The starting design was a nanobody against tRNA 2-thiouridine synthesizing protein A, a small sulfur carrier. These structures and binding effects are computed estimates that only experiments could confirm.

Target: MDETSVTEVDVRGLRCPLPALRTLKALRRAPAGGVLNVLADDPLARIDVPNAAREAGAELLAIRPEGAGLSFLIRSAGPNSDPRA

Starting nanobody: EVQLVESGGGLVQPGGSLRLSCAASGRTLSDFFSGWYRQAPGKGRELVAGIRDDDSGTGYADSVKGRFTISRDNAKNTLYLQMNSLRPEDTAVYYCAFLLARKGGGIASLLEYWGQGTLVTVSS

Numbering runs sequentially along each chain. CDR3 lay along the target's N-terminal strand, with A108, L110 and E112 making backbone hydrogen bonds to target V6, T4 and D2. Binder Y37, L99 and W114 gathered around target L61, while binder R45, R102, K103 and E112 formed salt bridges with target E59, E3, E8 and R75, respectively. This design was the first template.

## Mutant 1: F33I

Binder F33, in CDR1, rested on target A62. F33I likely made the nanobody a far looser binder than the template. No reliable pose emerged; a shorter, branched side chain may not cover this spot as a flat ring does.

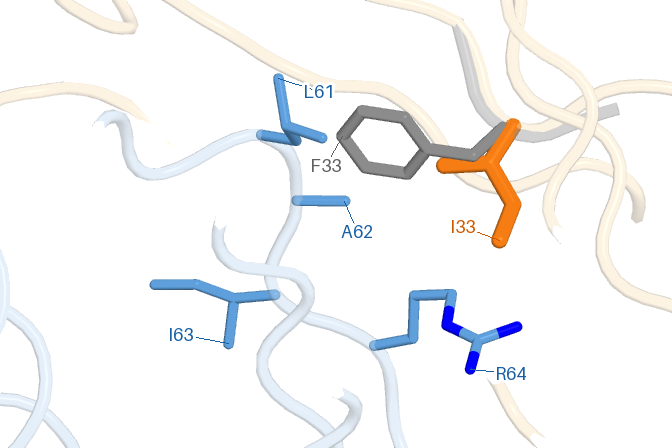
F33I overlaid on the template's pose near target L61, A62, I63 and R64, with the old side chain gray, the new one orange and the target blue. Each close-up shows one of several predicted models, with close polar atoms joined by dashes; a bond that most other predictions lack is treated as absent in the text.

## Mutant 2: F33I, A108Y, E112T

Besides F33 on target A62, this changed A108, which lay against target V6, and E112, which held target D2, T4 and R75. The set was predicted to reduce affinity sharply. It gave no convincing pose, but since F33I alone had done the same, this said little about the other substitutions.

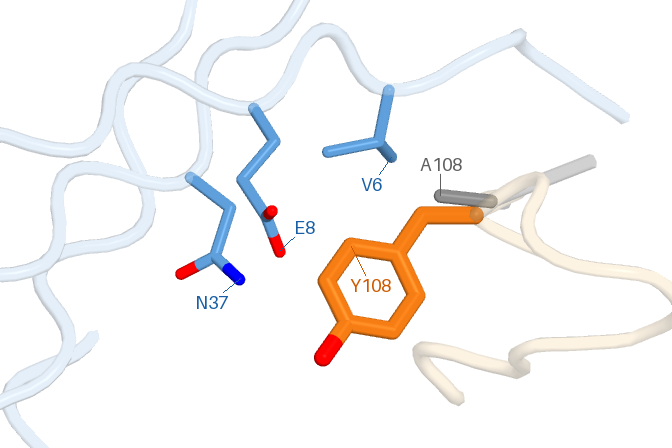
A108Y with target V6, E8 and N37.

## Mutant 3: S109Y

In CDR3, S109 packed against target E3 and hydrogen-bonded to it. Benchmarked against the template, S109Y ranked lower for predicted binding. The tyrosine only grazed target T4, S5 and V6, and binder R102 lost its salt bridge to E3. A small hydroxyl side chain probably fits beside this glutamate better than a bulky ring.

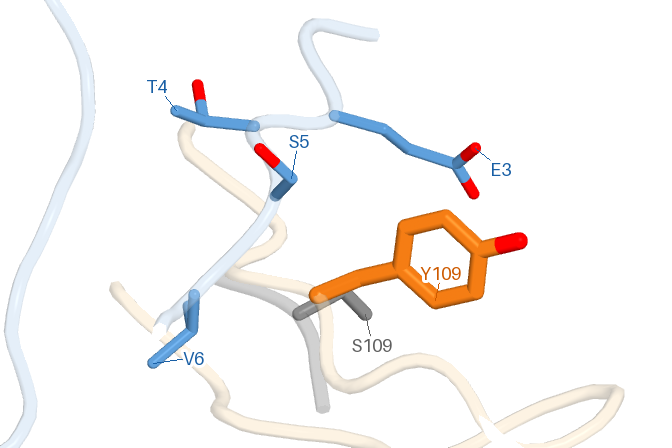
S109Y with target E3, T4, S5 and V6.

## Mutant 4: Y113L

Y113, at the end of CDR3, leaned on target M1. Y113L greatly weakened modelled binding. The complex could not be placed with confidence. The ring may cover the methionine or brace the loop, though that contact alone hardly explains so large an effect.

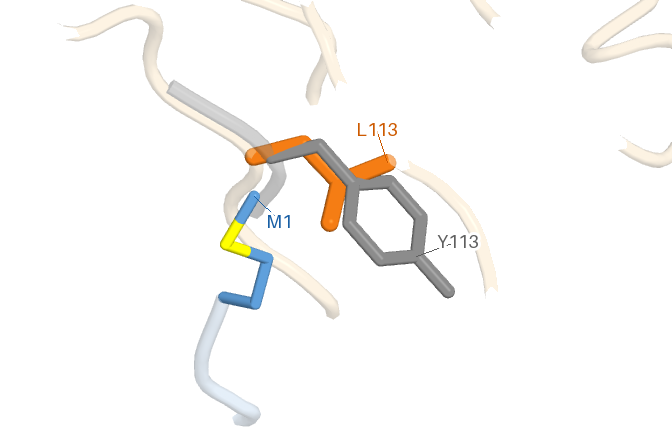
Y113L overlaid on the template's pose beside target M1.

## Mutant 5: F33Y, A101W, E112N

F33 sat on target A62, A101 brushed target R64, and E112 engaged target D2, T4 and R75. Together these substitutions were a major setback for predicted binding. No dependable pose was found. Crowding by the larger rings or loss of the charge facing R75 could be responsible.

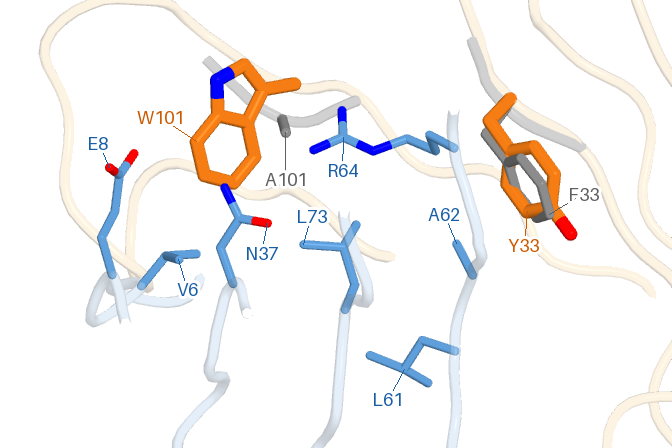
F33Y and A101W overlaid on the template's pose, with target residues including V6, A62, R64 and L73.

## Mutant 6: A101L, K103R, A108Y

Within CDR3, A101 scarcely reached target R64, K103 paired with target E8, and A108 lay on target V6. The combination likely made a tighter binder, and it became the template.

L101 packed against target V6, R64 and L73, while Y108 kept the backbone bond and spread over V6 and E8. R103 had no stable partner, but binder D53 gained a salt bridge to R64. Filling the space beyond the alanines is a plausible explanation, although no substitution was tested alone.

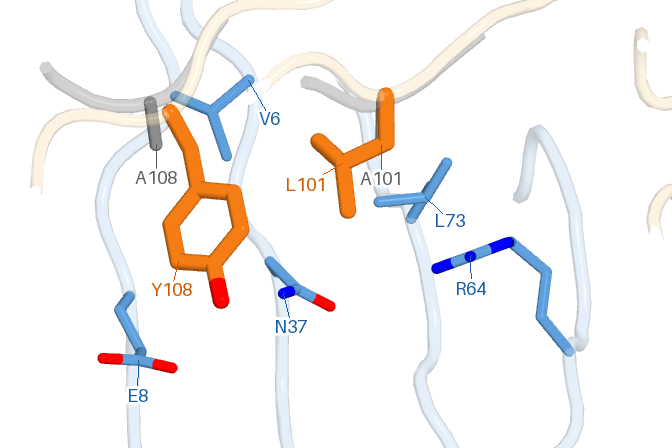
A108Y and A101L with target V6, E8, N37, R64 and L73.

## Mutant 7: S56V, L101I, Y108W

S56 in CDR2 skimmed target P65, L101 contacted target V6, R64 and L73, and Y108 covered V6 and E8. This set was computed to be affinity-reducing. V56 made no lasting contact, I101 retained only L73, and W108 kept just the backbone bond. Binder F33 and L47 gained packing, but D53 lost its bridge to R64. Shape seems to matter here as well as hydrophobicity.

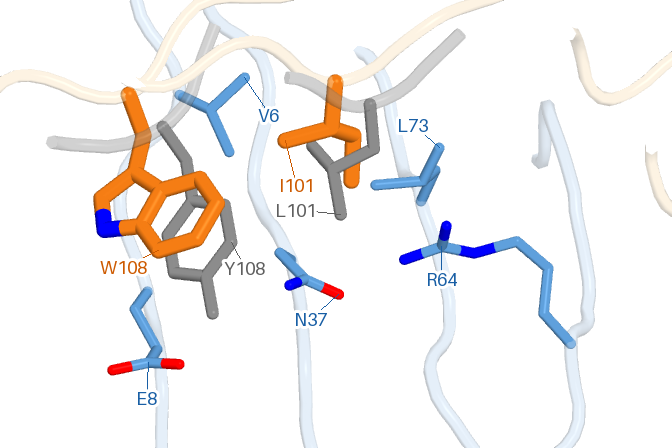
L101I and Y108W with target V6, E8, N37, R64 and L73.

## Mutant 8: L99F, L110N, L111I

These CDR3 leucines touched target L61 (L99), V35 and the T4 backbone (L110), and, faintly, D2 and E3 (L111). The mutant ranked far below the template for predicted binding and had no trustworthy pose. Phenylalanine may have crowded L61, or polar asparagine may have suited V35 poorly.

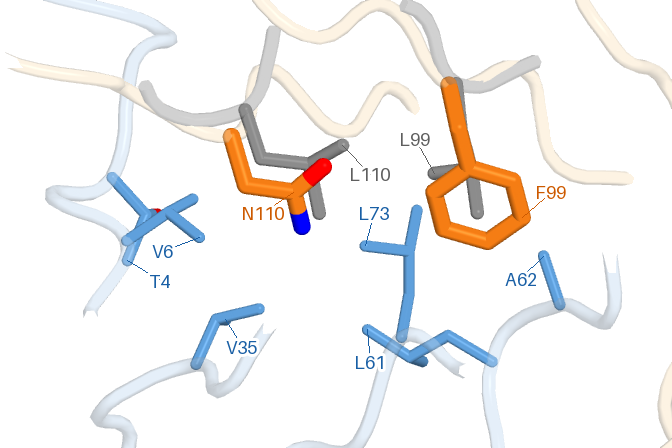
L110N and L99F overlaid on the template's pose, with target residues including T4, V35 and L61.

## Mutant 9: L111I

Here L111, with its slight contact to target D2 and E3, was changed alone. L111I left modelled binding about unchanged, and the template stayed. I111 packed on target M1 and E3, while binder L101 lost target L73. This suggests that mutant 8 suffered mainly from L99F, L110N or both.

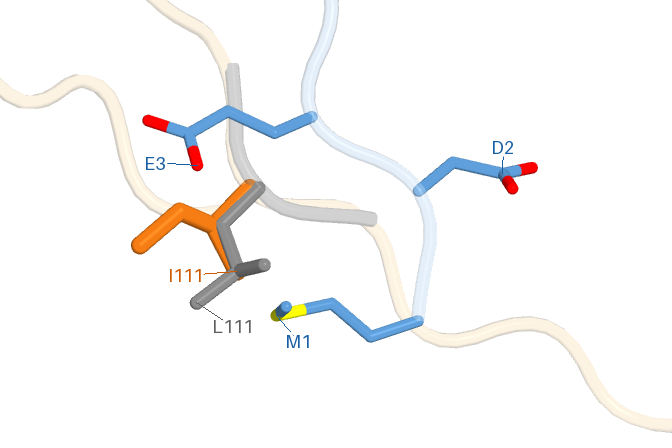
L111I with target M1, D2 and E3.

## Mutant 10: R52D

R52 in CDR2 packed on target P65 and lay near the similarly charged target R46. R52D was a roughly neutral change for predicted binding and was not kept. D52 retained P65 and formed a salt bridge with target R64, which binder F33 also reached. However, L101 lost R64 and L73, perhaps cancelling the better charge match.

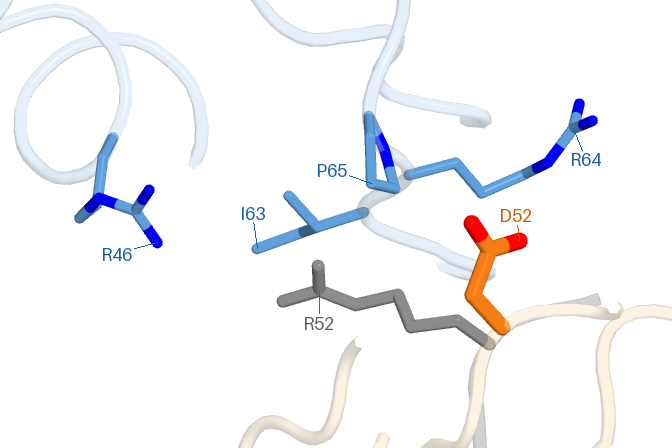
R52D with target R46, I63, R64 and P65.

## Mutant 11: L111A

The template's L111 made only glancing contact with target D2 and E3. L111A likely made a looser binder. Alanine touched them just as lightly, but the bridge from binder D53 to target R64 and the packing of L101 on L73 disappeared, while F33 gained R64. A larger side chain may help hold CDR3 in position.

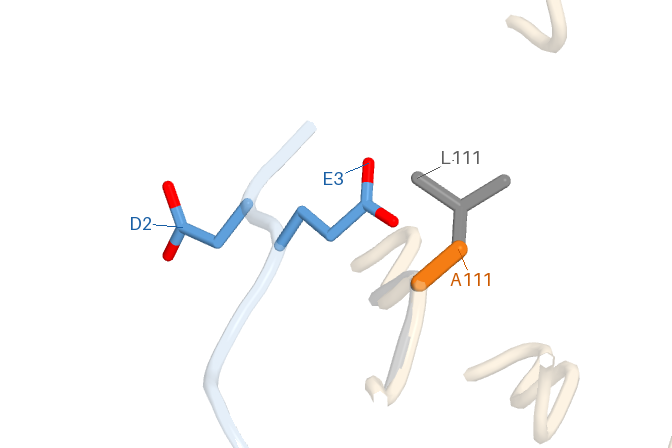
L111A with target D2 and E3.

## Mutant 12: L100Y

L100 in CDR3 had no consistent contact with the target. L100Y was predicted to enhance affinity and was carried forward. Y100 had no steady contact either, but binder R103 now paired with target E8 and Y108 hydrogen-bonded to target N37, while the D53–R64 and L101–L73 contacts were lost. The effect was presumably indirect, through loop shape; the contacts do not settle it.

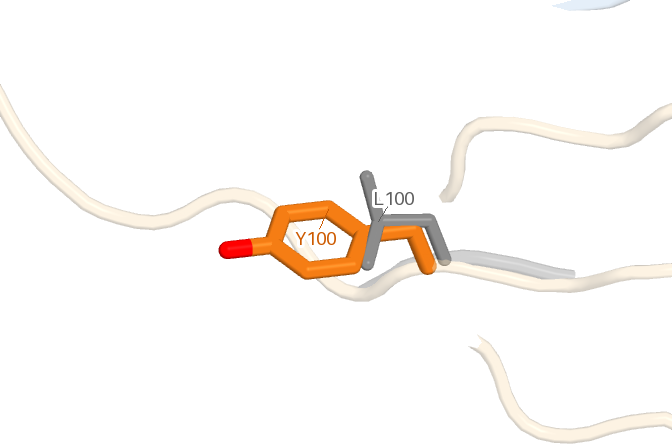
L100Y, with no target residue near enough to draw.

## Mutant 13: R52Y

In this template, R52 sat close to another positive charge, target R64. R52Y ranked higher for predicted binding and became the new template. Y52 packed on target R64 and P65, and binder D53 regained its bridge to R64, though L101 lost touch with that arginine. Aspartate had also removed the positive charge, without benefit in an earlier template, so ring packing probably contributed.

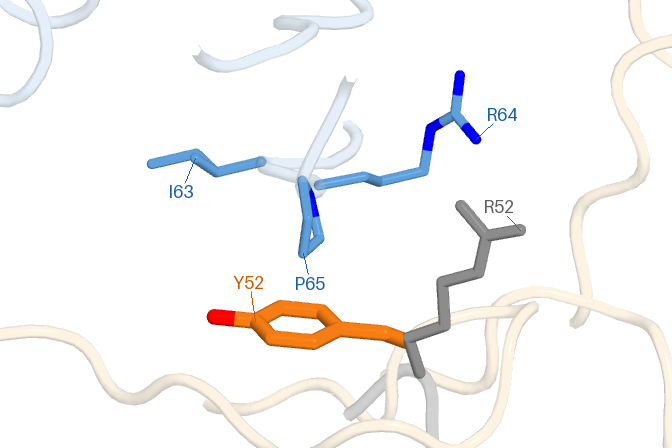
R52Y with target I63, R64 and P65.

## Mutant 14: Y52D, D53G, L111K

Y52 covered target R64 and P65, D53 bridged to R64, and L111 now rested on target M1. These substitutions left computed binding about level and were not adopted. D52 kept the packing and took over the salt bridge as G53 lost contact. K111 lay against target E3, and binder L47 reached target L60. R64 apparently accepts an acidic partner from either position.

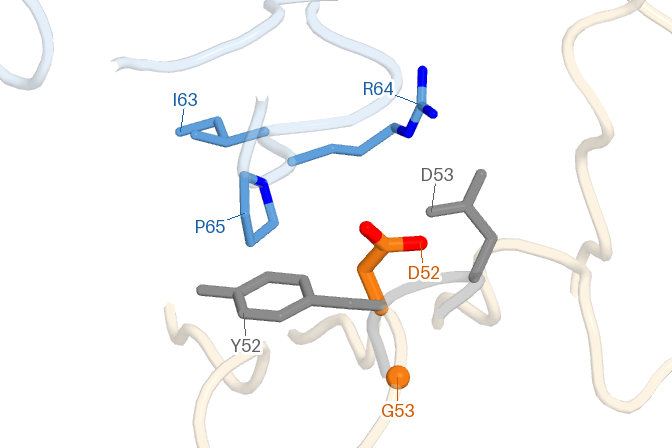
Y52D and D53G with target I63, R64 and P65.

## Mutant 15: Y52W, L111V, E112P

Y52 lay on target R64 and P65, L111 on target M1, and E112 bound target D2, T4 and R75. The set was a severe setback for predicted binding, leaving no credible pose. Proline is a natural suspect, lacking both a backbone NH for strand pairing and a charge for R75, but it was not tested alone.

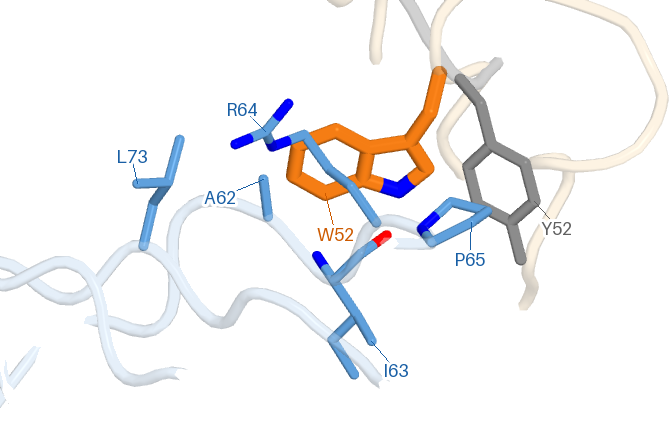
Y52W overlaid on the template's pose, with target residues including R64 and P65.

## Mutant 16: D53E, L101Q, L110M

D53 packed and paired with target R64, L101 touched target V6, and L110 held target T4 and V35. The mutant was likely a much looser binder. E53 kept the salt bridge without the packing, M110 preserved the leucine's contacts, and Q101 traded V6 for a hydrogen bond to R64. Binder Y108 lost target E8, and R102 stopped packing on target E3 as L111 began to. Lost nonpolar contact may explain the drop, though the substitutions cannot be separated.

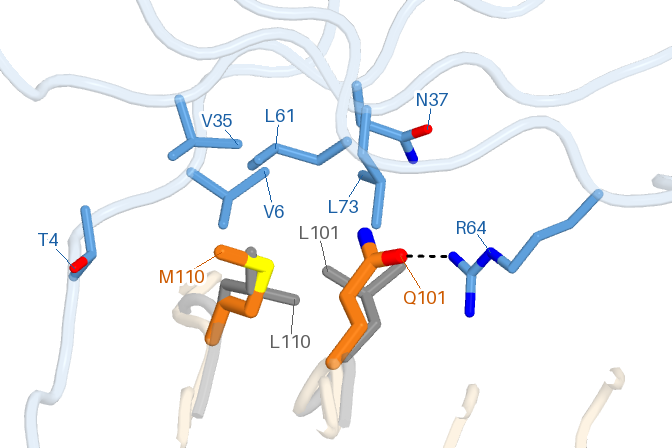
L110M and L101Q with target residues including T4, V6, V35 and R64.

## What this target wants

The best design was mutant 13, carrying R52Y, L100Y, A101L, K103R and A108Y. Its predicted binding was far better than the start's, with a confidently modelled interface.

Final nanobody: EVQLVESGGGLVQPGGSLRLSCAASGRTLSDFFSGWYRQAPGKGRELVAGIYDDDSGTGYADSVKGRFTISRDNAKNTLYLQMNSLRPEDTAVYYCAFLYLRRGGGIYSLLEYWGQGTLVTVSS

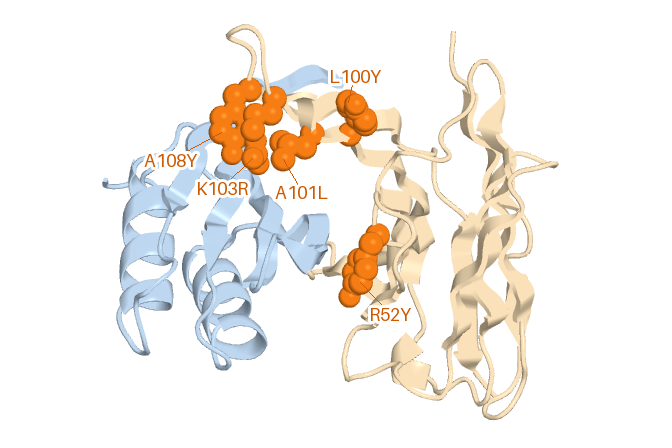
The whole final complex, with the target pale blue, the binder pale orange and the changed side chains as orange spheres.

The predictions favor a CDR3 that pairs with the target's N-terminal strand through binder positions 108, 110 and 112, with small, polar S109 beside target E3. They favor hydrophobic cover on target L61 (Y37, L99, W114), V35 (L110) and V6 (L101, Y108), and aromatic rings on A62 (F33), M1 (Y113) and R64 and P65 (Y52). The best design also had opposite charges facing target R64 (D53), R75 (E112), E3 (R102) and E59 (R45). Tyrosine at 100 seemed to help indirectly, and position 111 tolerated isoleucine better than alanine.

The predictions argue against replacing the ring at 33 with isoleucine or at 113 with leucine, placing a bulky ring at 109, or leaving arginine at 52 beside target R64. Replacing E112 or putting polar residues at 101 or 110 also looks risky, though that evidence came only from combined substitutions.